A binder at this site has a mixed chemical problem to solve: it must cover hydrophobic side chains spread over strands, helices and loops, while leaving the polar groups among them with a partner or access to water. The target is a PqqD family protein from Bacillota, and the binder is a nanobody.

Target sequence: MKIKSDYVMREVAGTYVVVPTGKTSIDFSGMISLNGTGAFLWKQLAEDKSEQDLLSAMLEEYETEKATARADISEFLKKLKEADLLE

Starting nanobody: QVQLVESGGGLVQPGGSLRLSCAASGFSLPSYNVQLLGWFRQAPGQGLEAVAAINGRSGSTYYADSVKGRFTISRDNSKNTLYLQMNSLRAEDTAVYYCAAGLASPWNDFVAKWYWGQGTLVTVSS

Structure prediction before any mutation:
């Protein structure tokens, strides 16, 4: 799984906003904002990662239980798929 | 259903001023589910730029470096309207300006859904 290359994340007023980078066409349906944990996972998906890769990264970065991390990752990926942000 | 409608765009000379308005309906600007309110712009042949924003919870503001000191974002909750006061306008401020709102549930703050207006054109030209 990998994020689409035509979106970038920017910090705006204490939140992280995902905006399109293209100059010829704007797809507003893919715009979202993310909290700090969401931004961490977004950065991991700059390269192709599995759900297990995301889990390993999250457990290494945060003091959290494995079951909680799995649930957070699953919800995050669901939201990204709904916004059509994954390749 | 959520709607955002921009107005106040037009033709103005360099150094001039404009005030953009964004009338919101289908939600209240002071509502707890408003995560972010903002103005974005797209100049001809350019990508989308975040111009100014208000964090709906903290009230903190954001301005792009290119507009700091010239533009002011504000809201009037009694009119359910977001504003952008634009002073000392320059040719490079020419763009379509979009009002936008990120609305999140109180239970899941991970990803907020965004709503957009149709845009209003601002042209800064002699």

All structures and outcomes here are computed, by comparing predicted interfaces, and none is measured. Numbering runs sequentially along each chain and follows no antibody scheme. Each design is built on the best so far, which I call the baseline, and compared with it.

Q35L replaces a CDR1 glutamine that rests against target Thr15 and hydrogen-bonds to target Ser33. The binder is predicted to be looser than the baseline. It has no reliable modelled placement, so there are no new contacts to read, though leucine plausibly suits these hydroxyl-bearing neighbours poorly.

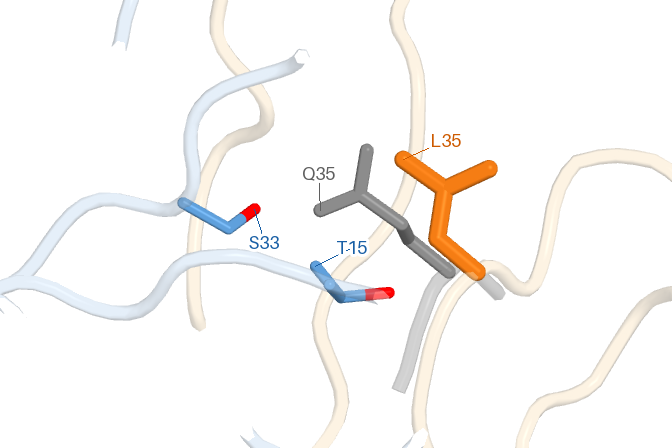
Q35L beside target Thr15 and Ser33, with the old side chain gray, the new one orange and target residues blue. Only one of the repeated predictions is pictured each time, with dashes for its possible hydrogen bonds; the text follows the consensus of the predictions, so the two can differ.

A112F enlarges a CDR3 alanine whose backbone hydrogen-bonds to the backbone of target Ser33. When you put it in, predicted affinity falls. The binding geometry is again uncertain; my guess is that a ring is hard to fit where two backbones meet.

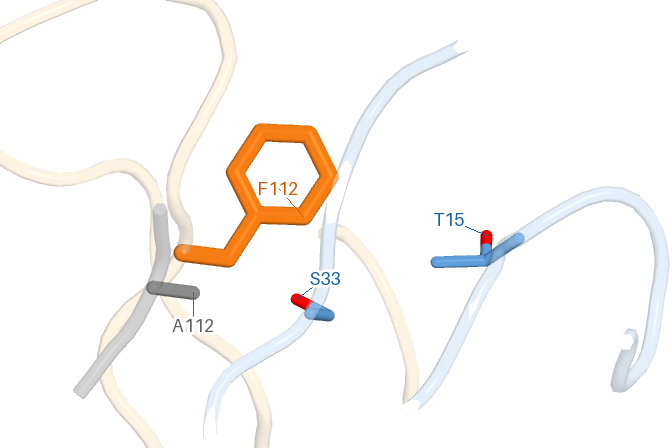
A112F with target Thr15 and Ser33.

W107K changes a CDR3 tryptophan that makes no consistent contact with the target. Bearing this mutation, the binder is expected to bind more strongly, and it becomes the baseline. The lysine finds no lasting partner in this design either, so the contacts don't explain the gain.

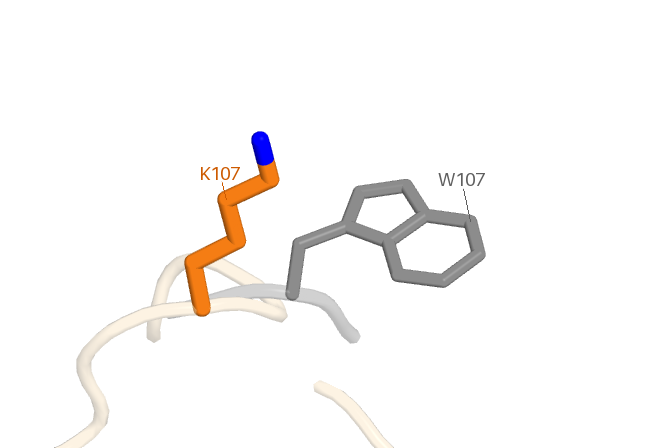
W107K, with no target residue near enough to draw.

N108Y alters the next CDR3 residue, which lies against target Glu75. The computed effect is neutral, and Asn108 stays. Tyrosine meets the same glutamate, so the ring seems to add little. Some contacts elsewhere disappear at no apparent net cost, including the side-chain hydrogen bond from binder Asp109 to target Asn35.

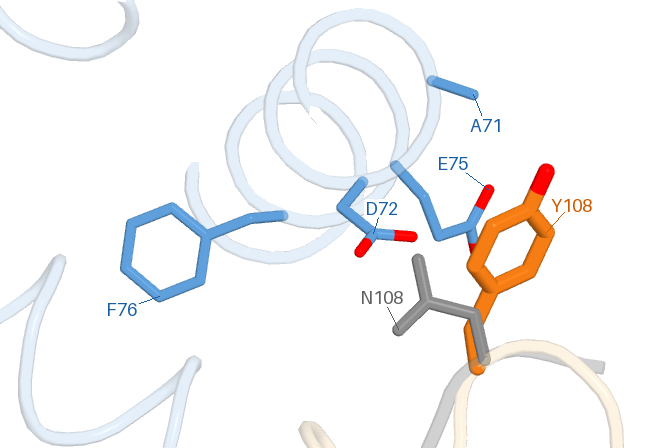
N108Y with target Ala71, Asp72, Glu75 and Phe76.

D109E lengthens that CDR3 aspartate, which hydrogen-bonds to target Asn35 through both its backbone and its side chain. I'd call it a heavy loser for predicted binding. Glutamate keeps only the backbone bond, and binder Phe110 loses touch with target Leu41 and Met58. The charge is unchanged, so the extra methylene probably misplaces the carboxylate and disturbs the loop.

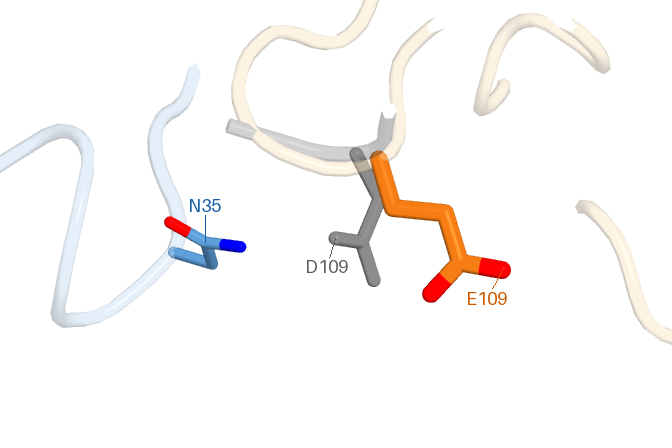
D109E with target Asn35.

D109T swaps the same Asn35-binding aspartate for a short, neutral side chain. Modelled affinity worsens. The backbone bond survives and binder Asn108 gains a hydrogen bond to the backbone of target Asp72, but threonine's hydroxyl apparently cannot stand in for the carboxylate.

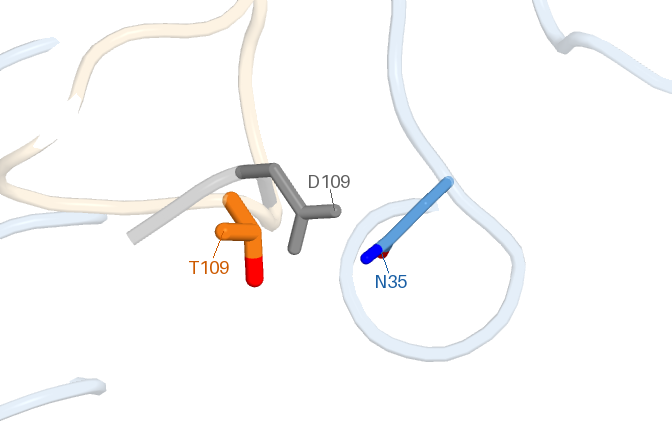
D109T with target Asn35.

V111W replaces a CDR3 valine nestled among target Ile32, Leu34, Phe76 and Lys79. The binder is predicted to be far looser than the baseline. Tryptophan keeps those neighbours and reaches target Leu80, while binder Phe110 leaves target Leu41 and Met58. The indole is probably too big for this space between strand and helix, so touching more need not mean fitting better.

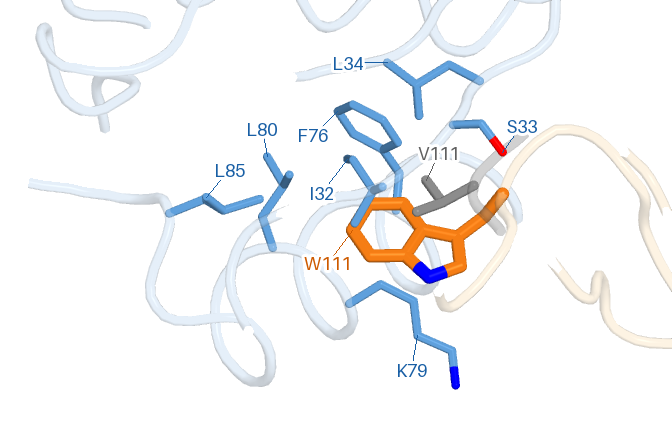
V111W with target residues including Ile32, Leu34, Phe76, Lys79 and Leu80.

D109K reverses the charge of the aspartate that holds target Asn35. With lysine there, expected affinity drops. It retains the backbone bond and forms a salt bridge with target Asp72, but the side-chain bond to Asn35 goes, as does some of binder Phe110's packing. All three replacements lose that bond, yet N108Y loses it without penalty, so I suspect aspartate's overall fit in the loop matters too.

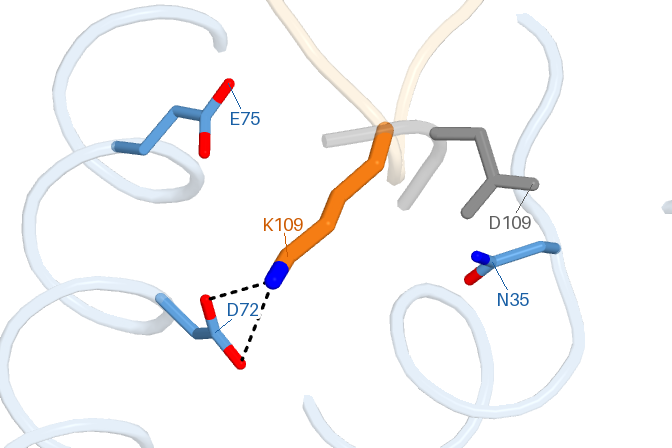
D109K with target Asn35, Asp72 and Glu75.

A112S adds a hydroxyl to the alanine paired with the backbone of target Ser33. The resulting binder is predicted to bind less strongly. The pairing persists, though binder Leu36 loses contact with target Thr15. Since even this small addition hurts, the position may be tight, unfriendly to polar groups, or both.

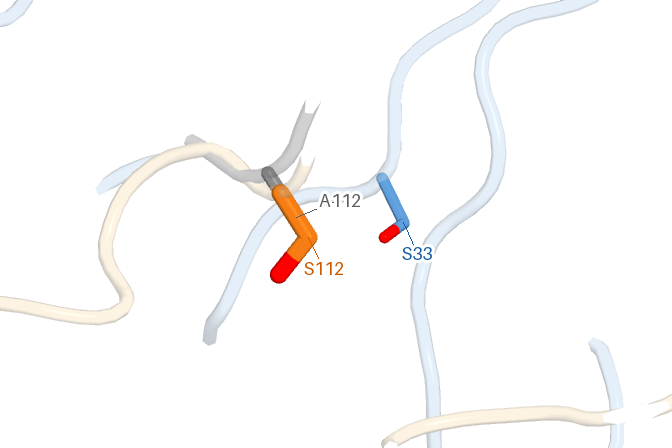
A112S with target Ser33.

F110L trims a CDR3 phenylalanine that touches target Thr37, Leu41, Met58, Asp72 and Phe76 and shares a backbone hydrogen bond with target Asn35. The modelled effect is neutral, so Phe110 stays. Leucine keeps the backbone bond and still meets Thr37 and Asp72, adding target Gly38 while giving up the rest. A smaller hydrophobe seems sufficient, which cautions against blaming earlier losses solely on Phe110's missing contacts.

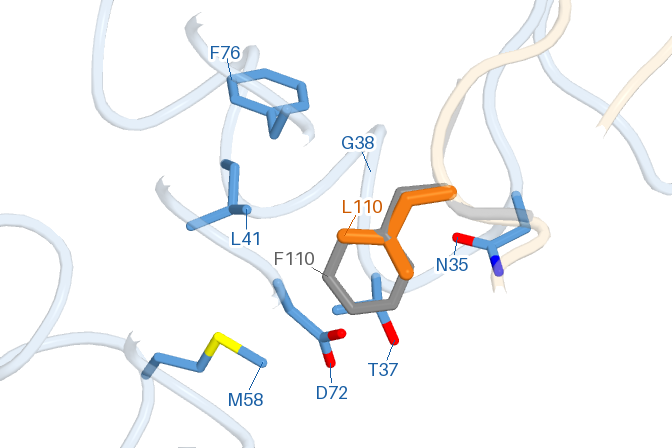
F110L with target Asn35, Thr37, Gly38, Leu41, Met58, Asp72 and Phe76.

A112H puts an imidazole on the alanine opposite target Ser33. On predicted binding, I'd call this a loser. Histidine preserves the backbone bond and leans on Ser33, but hydrogen bonds vanish between binder Asn55 and target Thr15 and between binder Asp109's side chain and target Asn35. Crowding would fit all three replacements, as each is larger than alanine.

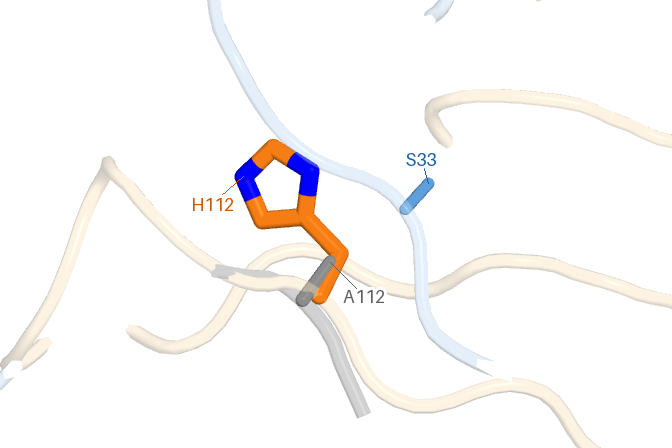
A112H with target Ser33.

L36Q puts an amide in place of a CDR1 leucine that covers target Val12 and Thr15. Computed affinity declines. Glutamine still touches Val12 and hydrogen-bonds to its backbone and to Thr15, while binder Asn55 loses its own Thr15 bond and binder Trp114 leaves target Val17. The new bonds probably don't repay the cost of stripping water from the amide and unsettling its neighbours.

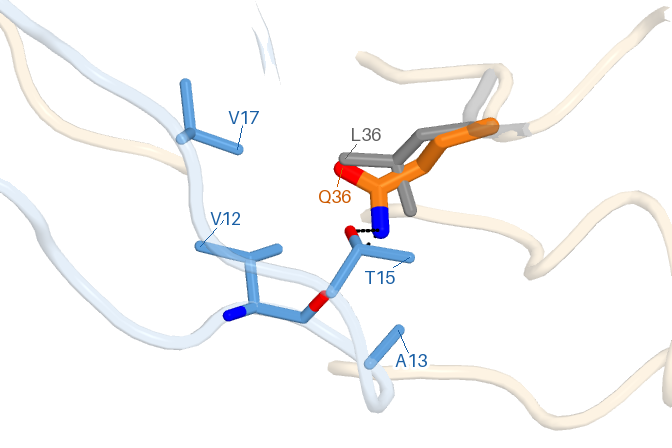
L36Q with target Val12, Ala13, Thr15 and Val17.

Q35Y replaces the glutamine that, in this baseline, touches target Thr15 and Ser33 and hydrogen-bonds to the latter. The prediction is a much looser binder. As with leucine, no trustworthy arrangement emerges, so I can only infer that bulky, largely nonpolar side chains fit badly here.

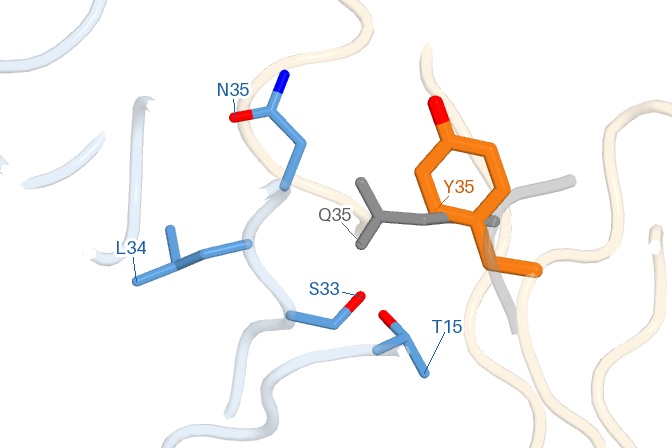
Q35Y with target Thr15, Ser33, Leu34 and Asn35.

W114F shrinks a CDR3 tryptophan that lies across target Val17, Met31, Ile32 and Ser33 and hydrogen-bonds to that serine. When you make this swap, predicted affinity rises, and it joins W107K in the baseline. Phenylalanine covers the same residues without the hydrogen bond, and binder Asn55's bond to target Thr15 also goes. The smaller ring may simply sit more comfortably on this mostly hydrophobic patch.

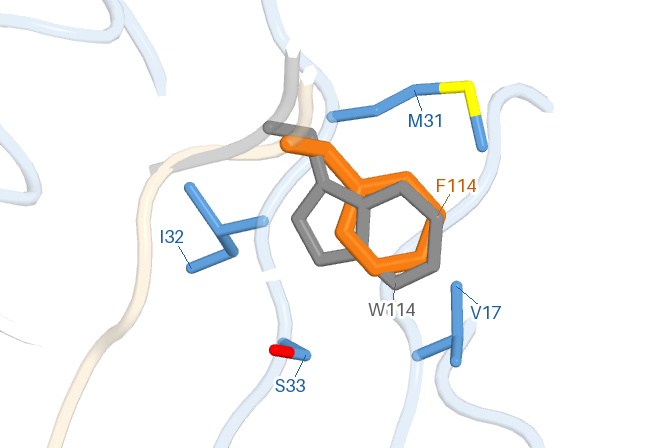
W114F with target Val17, Met31, Ile32 and Ser33.

G102A adds a methyl to a CDR3 glycine that only grazes target Ser33. Carrying it, the binder is expected to bind more strongly, so the baseline takes this mutation too. Alanine's contact is just as faint and doesn't account for the result. It may steady the loop by restricting backbone freedom.

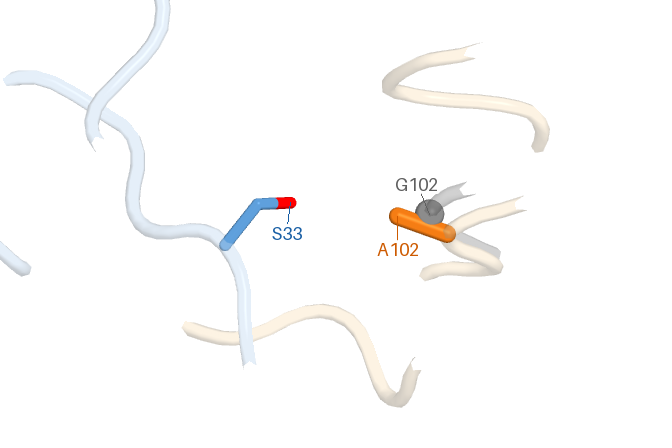
G102A with target Ser33.

Q35T shortens the CDR1 glutamine, whose contact is now just its hydrogen bond to target Ser33. The computed effect is neutral, and Gln35 stays. Threonine merely brushes target Thr15 and Ser33, so the bond looks dispensable, at least in this baseline. The trouble with leucine and tyrosine more likely lies in their shape or hydrophobicity.

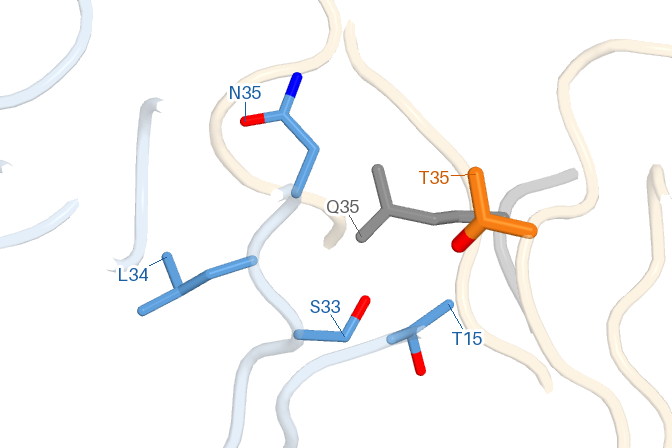
Q35T with target Thr15, Ser33, Leu34 and Asn35.

The best design of the series combines G102A, W107K and W114F. It ranks far above the start in predicted binding, and its interface is modelled with confidence.

Its sequence: QVQLVESGGGLVQPGGSLRLSCAASGFSLPSYNVQLLGWFRQAPGQGLEAVAAINGRSGSTYYADSVKGRFTISRDNSKNTLYLQMNSLRAEDTAVYYCAAALASPKNDFVAKFYWGQGTLVTVSS

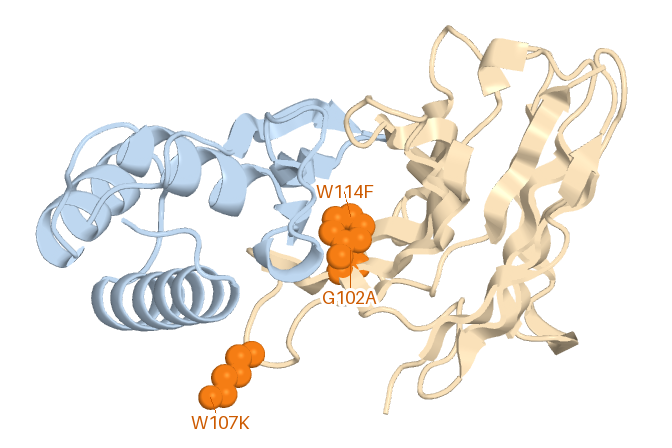
The whole final complex, with the target pale blue, the binder pale orange and side chains that differ from the start as orange spheres.

For this target, the predictions favor a CDR3 that pairs its backbone with the target's, binder Phe110 with target Asn35 and binder Ala112 with target Ser33. Along that loop they prefer aspartate at 109 to engage Asn35, phenylalanine or leucine at 110 against the helices, a compact valine at 111, alanine at 112, and phenylalanine over tryptophan at 114. Alanine at 102 and lysine at 107 are favored for less certain reasons; in the final complex, Lys107 touches target Glu75 but also sits near the like charge of target Lys78.

In CDR1, they favor glutamine or threonine at 35 and a hydrophobic leucine at 36. Binder Asn55 and Tyr62 meet the target around Ala13, while framework Phe40, Gln42, Leu48, Tyr98 and Trp116 together cover target Val17, Ile26, Phe28 and Met31, though no design tests those binder positions. The predictions discourage nonpolar bulk at 35, tryptophan at 111, enlarging 112, and trading a well-fitted residue at 36 or 109 for an extra hydrogen bond or salt bridge.